# Shaping a minibinder for a PucR helix-turn-helix protein

The target is a PucR C-terminal helix-turn-helix domain-containing protein from unclassified Chloroflexota.

Target sequence: MAIATSGLSIASDDAARPPLRLAVTDAAALGRFCARVLGPLASERHADLRRTLEEYIRSHGSQSSVSRSLYLHRNTVRQRLRRIEELTRADLDDPEQRLLLQLALLGHAELERTRRDT

Starting binder, the first reference: DDEDDEDDEDEEEYEELLARLMDLRYQYKQLELSQILNALFSNEEELSEEEWMAAAAKLYEEAKQSEAYQSEEMREIEEEMEEVEEEMEELEEQ

Predicted starting complex, target first:
Amino acid sequence: MAIATSGLSIASDDAARPPLRLAVTDAAALGRFCARVLGPLASERHADLRRTLEEYIRSHGSQSSVSRSLYLHRNTVRQRLRRIEELTRADLDDPEQRLLLQLALLGHAELERTRRDT
Amino acid sequence: DDEDDEDDEDEEEYEELLARLMDLRYQYKQLELSQILNALFSNEEELSEEEWMAAAAKLYEEAKQSEAYQSEEMREIEEEMEEVEEEMEELEEQ
């Protein structure tokens, strides 16, 4: 390992390789993580729910911002968020569970993008 | 009707700067999260859901405080955020 100079190696490897937003070495493990965290929400049929969750996280949990950004009635946003909680078994009011969801959404999007490029 | 005076352009410029700042913050966040995913999946051991949560939270806090997780792209975005914030602050003083 040419870059294993000490315990600070995460930024020194092919980290200069652009774009380096996500350089996961084990795509299968990432896939298992995303499937575990998202559960059925990862399915292609729920892309609209994933978009709703992304907007909810981007807006720091503001349902009214989600409603405006996605052009949805507030009742629809509330119903989608409850459905998201059912599918993921997550509590969206828990910041650490939201962090896991953010990570899984990011990983899922990257895996989808990689499949399209192949 | 004085709709093209400097006050209207300042308000439009402020709104554009705010939108740019929010976009930069989102990009920075995505890069931080990418670093966390890279760190999580450099270890081939499987983790339980509780272990994932604790590890992600720990890495997230370390990334916020450690330059080791900050790539050159993240530093460039941070510099641009500072420039945008300074421009917005100048407009707010008017």

Every structure and every verdict on binding here comes from computation, not measurement.

## Helix 1 and the target's arginines

Q: What comes of changing binder leucine 33 to tyrosine and glutamate 49 to glutamine?

A: Predicted affinity decreases sharply, so the reference stays. Binder Leu33 rests against target Gln102 and Leu103, while Glu49 grazes target Arg36. The new design has no reliable docked structure. Tyrosine may be too bulky here, but the two changes cannot be separated.

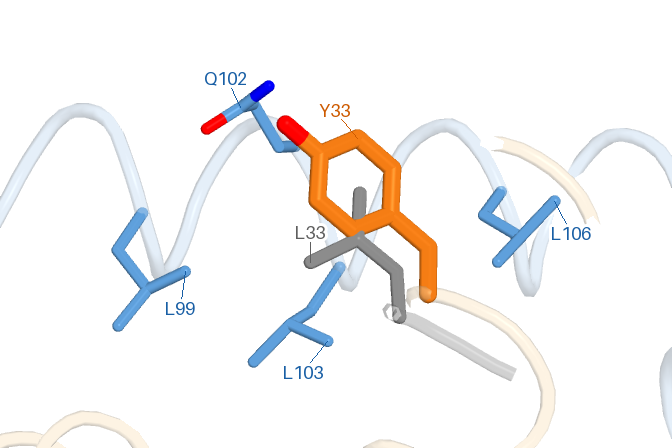
Leucine 33 to tyrosine, overlaid on the reference pose near target Gln102 and Leu103, with the old side chain gray, the new one orange and target residues blue. These views use one predicted model apiece and draw its polar contacts as dashes; the discussion ignores those that don't recur across predictions.

Q: What about binder tyrosine 26 to glutamate and serine 48 to methionine?

A: This design outperforms the reference in silico and replaces it. Binder Tyr26 lay against target Arg58. Glu26 only brushes that arginine, but its opposite charge may suit it better. In the binder's loop, Met48 loses serine's faint contact with target Arg36. Either change could be responsible.

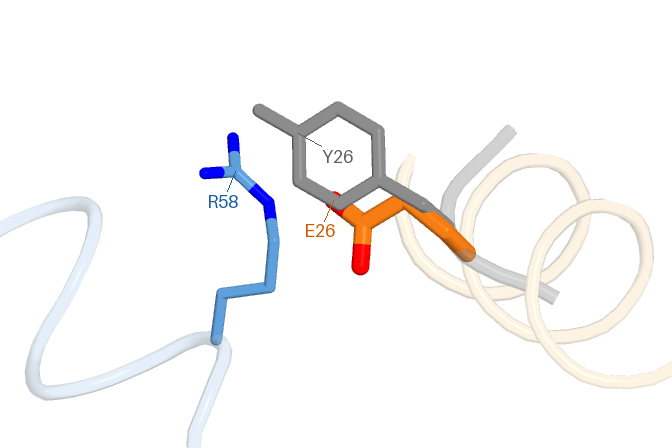
Tyrosine 26 to glutamate, beside target Arg58.

Q: How does the binder fare with arginine 25 to glutamate, lysine 29 to serine and tyrosine 60 to asparagine?

A: The changes are predicted to strengthen binding and are carried forward. Their own contacts explain little: binder position 25 still has no steady partner, 29 still skims target Gln102, and 60 still meets target Leu99.

The binder shifts, however. Its Ser42 gains a hydrogen bond to the target's Ala23 backbone, Glu46 pairs with target Arg32, and Ala57 reaches target Glu96. Binder Ser34 leaves target Leu22, and Asn38 loses a hydrogen bond to the target's Arg21 backbone. Removing two positive charges may suit this arginine-rich surface.

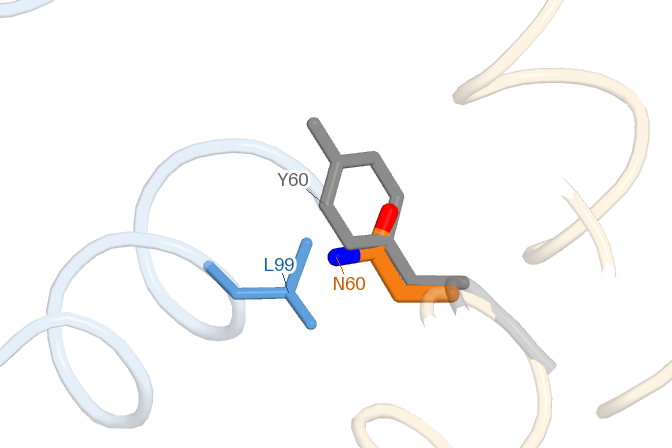
Tyrosine 60 to asparagine, beside target Leu99.

Q: What follows from binder glutamate 26 to leucine and glutamate 49 to aspartate?

A: This is expected to be a much weaker binder and is set aside. In the reference, binder Glu26 now forms a salt bridge with target Arg58, which leucine cannot make. Binder Asp49 keeps glutamate's bridge to target Arg36 but no longer lies against it. Hydrogen bonds to the target backbone at Ala23 and Asp26 also disappear. Both charge and reach may matter.

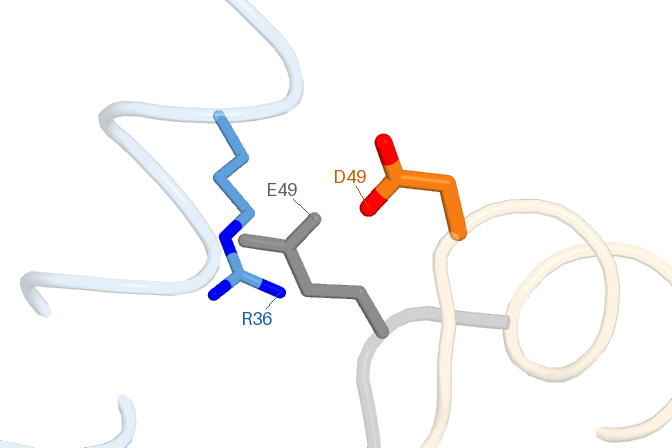
Glutamate 49 to aspartate, beside target Arg36.

## The face of helix 2

Q: What is the effect of binder tryptophan 52 to alanine and methionine 53 to glutamate?

A: The pair is expected to hurt greatly, and the reference holds. Binder Trp52 covers target Phe33, Arg36 and Val37, while Met53 touches target Glu96 and Leu100. No dependable pose emerges afterward. Alanine removes a broad nonpolar surface, and the new glutamate may repel target Glu96.

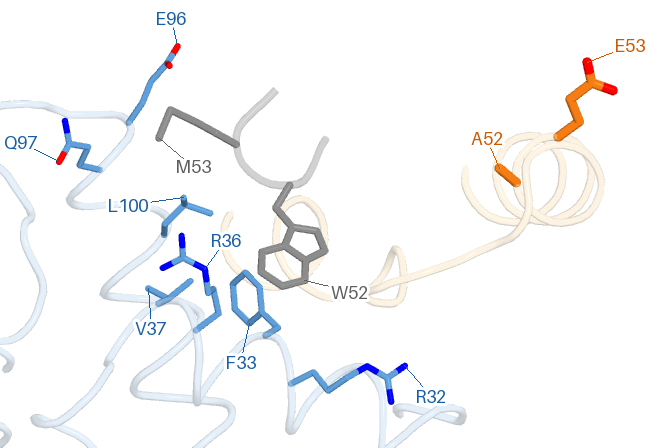
Tryptophan 52 to alanine and methionine 53 to glutamate, overlaid on the reference pose near target Phe33, Arg36, Glu96 and Leu100.

Q: And binder glutamate 46 to glutamine, methionine 53 to valine, alanine 57 to leucine and glutamate 80 to glutamine?

A: Predicted affinity increases, making this the reference. Binder Val53 keeps target Leu100 but releases target Glu96, which Leu57 contacts as alanine did, perhaps more fully. Binder Gln46 gives up the salt bridge to target Arg32, but Glu49 takes it over while losing its packing against target Arg36. Binder Trp52 also meets that Arg32, and Ser34 returns to target Leu22. Binder position 80 has no steady contact either way. No single change can claim the gain.

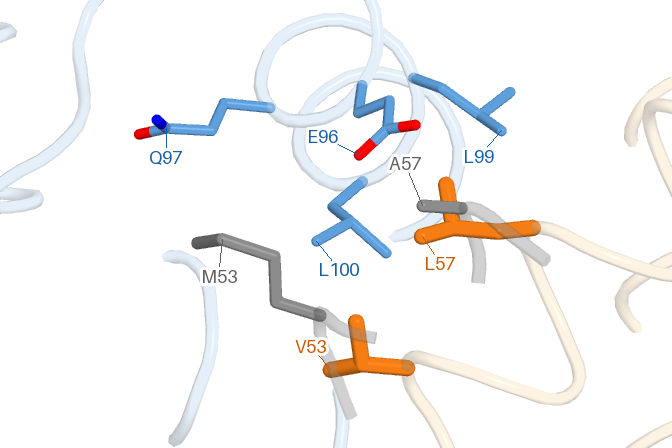
Methionine 53 to valine and alanine 57 to leucine, near target Glu96 and Leu100.

## The nonpolar core and its rim

Q: What happens with binder glutamate 3 to glycine, glutamate 6 to proline, leucine 31 to lysine and serine 34 to valine?

A: The design underperforms badly in silico and is dropped. Binder Lys31 and Val34 both gain contact with target Leu20, and Val34 retains target Leu22. Yet the pose moves, and binder Leu37 loses target Leu30, possibly a poor trade. Binder positions 3 and 6 stay off the interface, though glycine and proline could destabilize their helix.

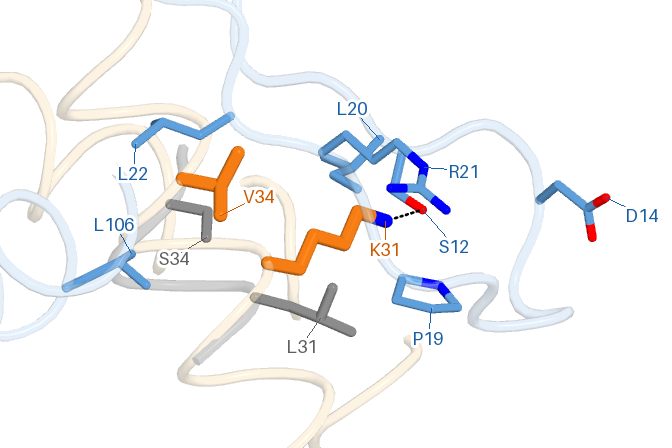
Serine 34 to valine and leucine 31 to lysine, near target Leu20 and Leu22.

Q: How about binder glutamine 35 to glutamate, glutamate 45 to tyrosine, glutamate 49 to glutamine and tryptophan 52 to valine?

A: Together they are predicted to weaken binding greatly, and none is kept. Binder Gln49 trades salt bridges with target Arg32 and Arg36 for a backbone hydrogen bond to the latter. The smaller Val52 holds target Phe33 but loses Arg32. Binder Glu35 grazes target Leu8, and position 45 remains unengaged. As the binder shifts, its Leu37 leaves target Leu30. A looser grip on the arginines is a plausible cause.

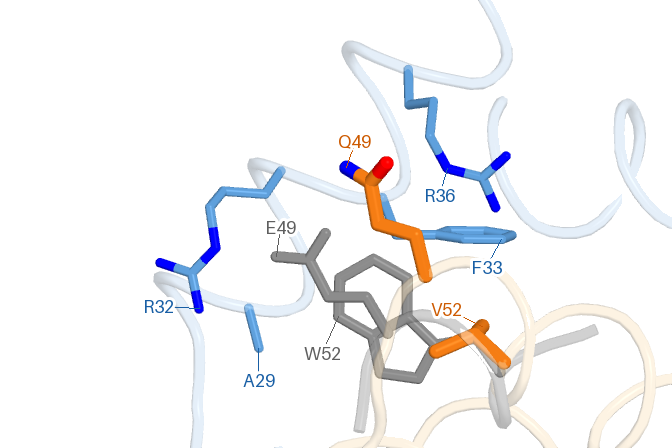
Tryptophan 52 to valine and glutamate 49 to glutamine, near target Arg32, Phe33 and Arg36.

Q: What do binder leucine 31 to serine, leucine 33 to tyrosine, lysine 58 to arginine and tyrosine 69 to glycine do?

A: Predicted affinity decreases steeply, leaving the reference in place. Of these binder residues, only Leu33 has steady partners, target Gln102 and Leu103. A design carrying Tyr33 again cannot be placed with confidence, which suggests crowding, although that change never appears alone.

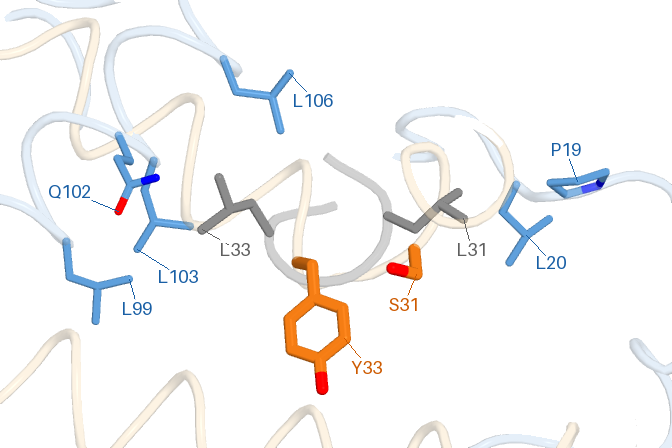
Leucine 33 to tyrosine and leucine 31 to serine, overlaid on the reference pose near target Leu20, Gln102 and Leu103.

Q: What results from binder glutamate 26 to glutamine, phenylalanine 41 to glutamate, asparagine 43 to lysine and leucine 57 to isoleucine?

A: A far weaker binder is expected, so the changes are discarded. Binder Phe41 nestles among target Val24, Ala29, Leu30 and Phe33, with backbone hydrogen bonds to target Thr25 and Asp26. A charge is probably costly in that nonpolar pocket, but there is no trustworthy pose to check. Binder Gln26 also lacks the charge that pairs with target Arg58. Binder Leu57 had touched target Glu96, while Asn43 had no steady partner.

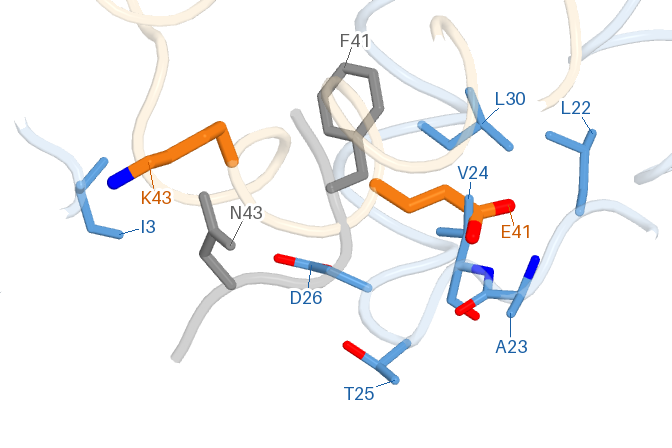
Phenylalanine 41 to glutamate and asparagine 43 to lysine, overlaid on the reference pose near target Val24, Thr25, Asp26 and Leu30.

Q: What of binder glutamate 26 to aspartate and leucine 31 to asparagine?

A: These are expected to hurt severely and are not adopted. The binder's placement becomes uncertain. Its shorter Asp26 may fail to reach target Arg58. Binder Leu31 has no steady contact to lose, but both new residues favor helices less than those they replace, which could unsettle helix 1.

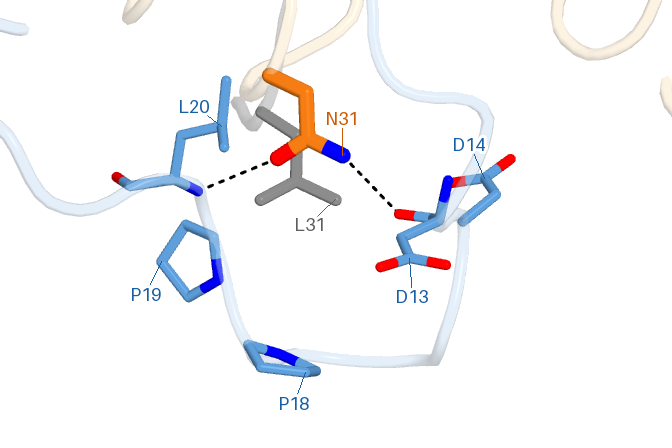
Leucine 31 to asparagine, near target Pro19 and Leu20.

Q: How does the binder respond to glutamine 35 to valine, isoleucine 36 to tyrosine, leucine 57 to asparagine and glutamate 62 to tryptophan?

A: It underperforms by a wide margin in silico, and the reference stands. Binder Ile36 sits against target Leu103 and Leu57 against target Glu96; the other two lack steady contacts. No convincing complex is modelled. Tyrosine may overfill isoleucine's space, or asparagine may pack less well than leucine.

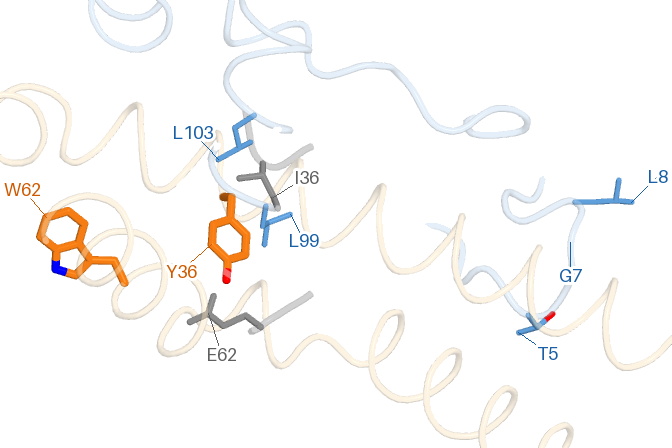
Isoleucine 36 to tyrosine and glutamate 62 to tryptophan, with target Leu8, Leu99 and Leu103.

## The target's loop and neighboring helices

Q: What happens when binder asparagine 38 changes to methionine and leucine 57 to arginine?

A: Binding is predicted to weaken markedly, so neither is kept. Binder Asn38 touches target Leu22 and Ala23 and hydrogen-bonds to the latter's backbone. Methionine lacks that amide and meets target Pro19 and Leu20 instead. In the shifted pose, binder Phe41 loses target Val24 and its backbone bond to Thr25. Binder Arg57 gains a salt bridge to target Glu96, which Val53 also reaches, but this apparently cannot offset the loosened loop.

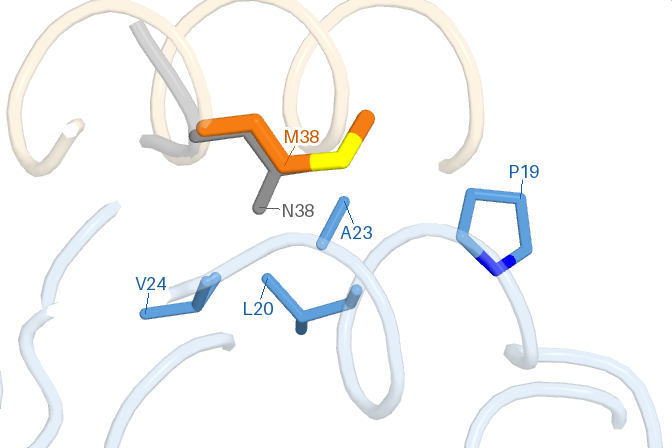
Asparagine 38 to methionine, with the old binder overlaid on the new pose, near target Pro19, Leu20, Ala23 and Val24.

Q: And binder serine 42 to alanine, leucine 59 to valine, tyrosine 69 to arginine and glutamate 73 to proline?

A: Predicted affinity decreases greatly, and the reference is unchanged. Binder Ser42 hydrogen-bonds to the target backbone at Ala23 and Thr25; alanine, with no hydroxyl, makes only a backbone bond to Thr25. Binder Phe41 loses its bonds to target Thr25 and Asp26, and Ser34 leaves target Leu22, though Glu49 gains packing against target Arg36. Binder positions 59 and 69 remain unengaged. Its Pro73 loses a faint contact with target Pro19 and may distort helix 3, so the hydroxyl is only one possible explanation.

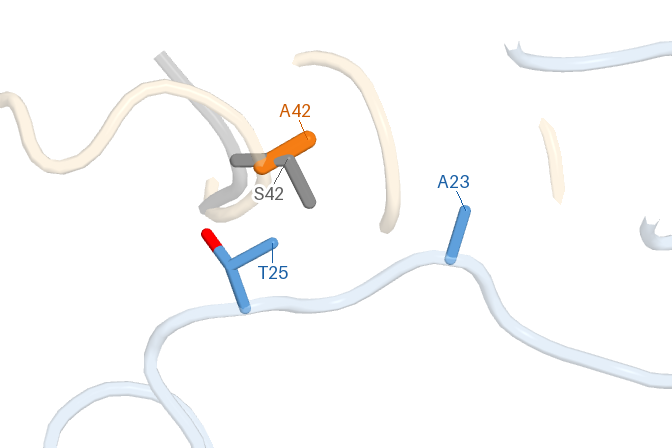
Serine 42 to alanine, with the old binder overlaid on the new pose, beside target Ala23 and Thr25.

Q: What comes of binder glutamate 49 to leucine, leucine 57 to glutamate, alanine 63 to glutamate and glutamate 72 to glutamine?

A: The design is expected to be a much weaker binder and goes no further. Binder Leu49 cannot form glutamate's salt bridges to target Arg32 and Arg36, and Glu57 would put like charges together at target Glu96. With no credible pose, these remain inferences. Binder Ala63 and Glu72 had no steady partners.

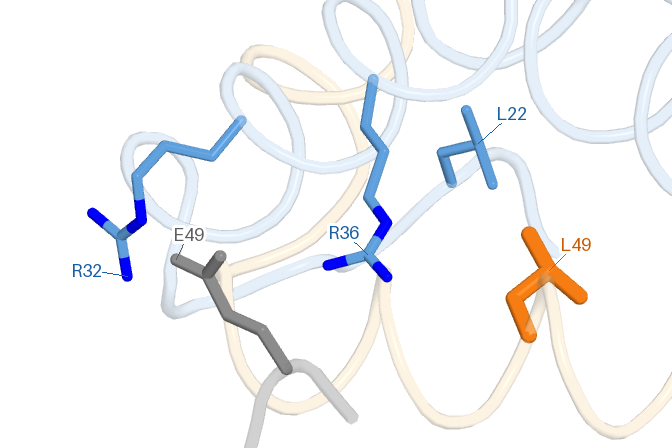
Glutamate 49 to leucine, overlaid on the reference pose near target Arg32 and Arg36.

Q: What about binder phenylalanine 41 to isoleucine and glutamate 49 to aspartate?

A: In silico the design underperforms heavily and is set aside. Binder Ile41 keeps target Ala29, Leu30 and Phe33 but loses Val24 and the backbone bonds to the loop. Binder Asp49 holds neither target Arg32 nor Arg36. The pose shifts, bringing binder Leu37 and Leu40 onto target Phe33 and binder Glu44 to target Arg32. Meanwhile, binder Leu37, Asn38 and Trp52 lose target Leu106, Ala23 and Arg32, respectively. Similar chemistry seems insufficient without matching shape and length.

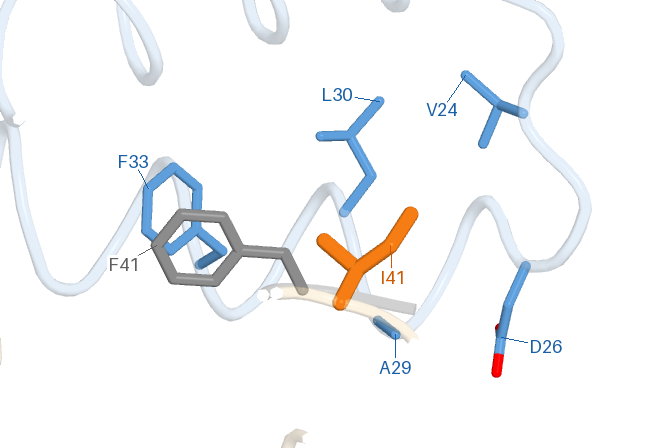
Phenylalanine 41 to isoleucine, with the old binder overlaid on the new pose, near target Val24, Ala29, Leu30 and Phe33.

Q: What follows from binder leucine 37 to lysine, phenylalanine 41 to methionine and tryptophan 52 to glutamine?

A: The changes are predicted to weaken binding drastically and are not retained. Binder Leu37 lies among target Leu22, Leu30, Leu103 and Leu106, where lysine would probably bury a charge. The binder also loses the rings of Phe41 and Trp52, which both meet target Phe33. No reliable pose remains to separate these effects.

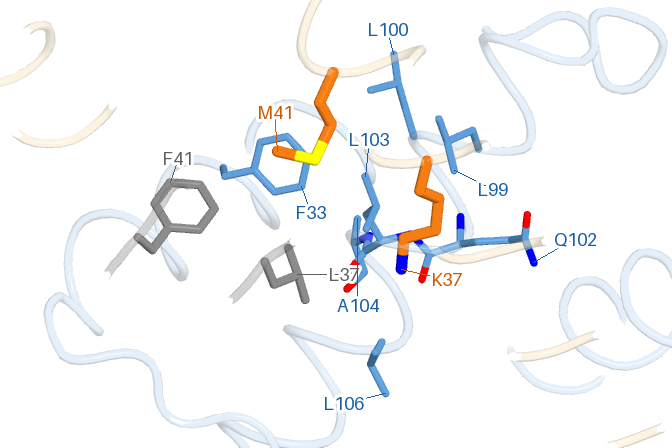
Leucine 37 to lysine and phenylalanine 41 to methionine, overlaid on the reference pose near target Phe33, Leu103 and Leu106.

## The whole interface

The best design carries Glu25, Glu26, Ser29, Gln46, Met48, Val53, Leu57, Asn60 and Gln80, and is expected to be a far stronger binder than the start.

Its sequence: DDEDDEDDEDEEEYEELLARLMDLEEQYSQLELSQILNALFSNEEQLMEEEWVAAALKLNEEAKQSEAYQSEEMREIEEQMEEVEEEMEELEEQ

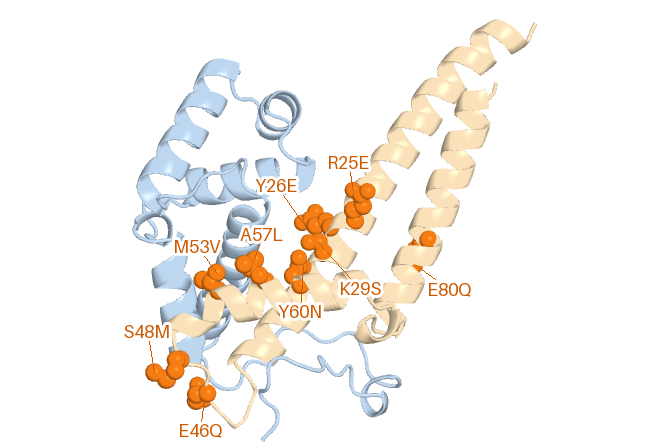
The final complex, with the target pale blue, the binder pale orange and side chains that differ from the start as orange spheres.

Because the changes come in groups, preferences at single positions are inferred. The predictions favor a nonpolar face on binder helix 1: aliphatic Leu33 and Ile36 against target Leu103, Leu37 in the target's leucine cluster, and aromatic Phe41 between target Val24 and Phe33. Beside it, they favor small polar side chains, binder Asn38 and Ser42, that hydrogen-bond to the backbone of the target's loop.

On binder helix 2, they favor a large aromatic, Trp52, against target Arg32 and Phe33, with nonpolar Val53 and Leu57 at target Leu100 and Glu96. Around the rim they favor glutamate's charge and length: binder Glu26 for target Arg58, and Glu49 for target Arg32 and Arg36. Binder Glu25 adds a hydrogen bond to target His60 in the final model.

The predictions disfavor designs that put charges at binder positions 37, 41, 53 or 57, place tyrosine at 33 or 36, or shrink the aromatics at 41 and 52. They likewise disfavor designs that shorten or neutralize Glu26 or Glu49, or remove the hydrogen-bonding groups of Asn38 and Ser42.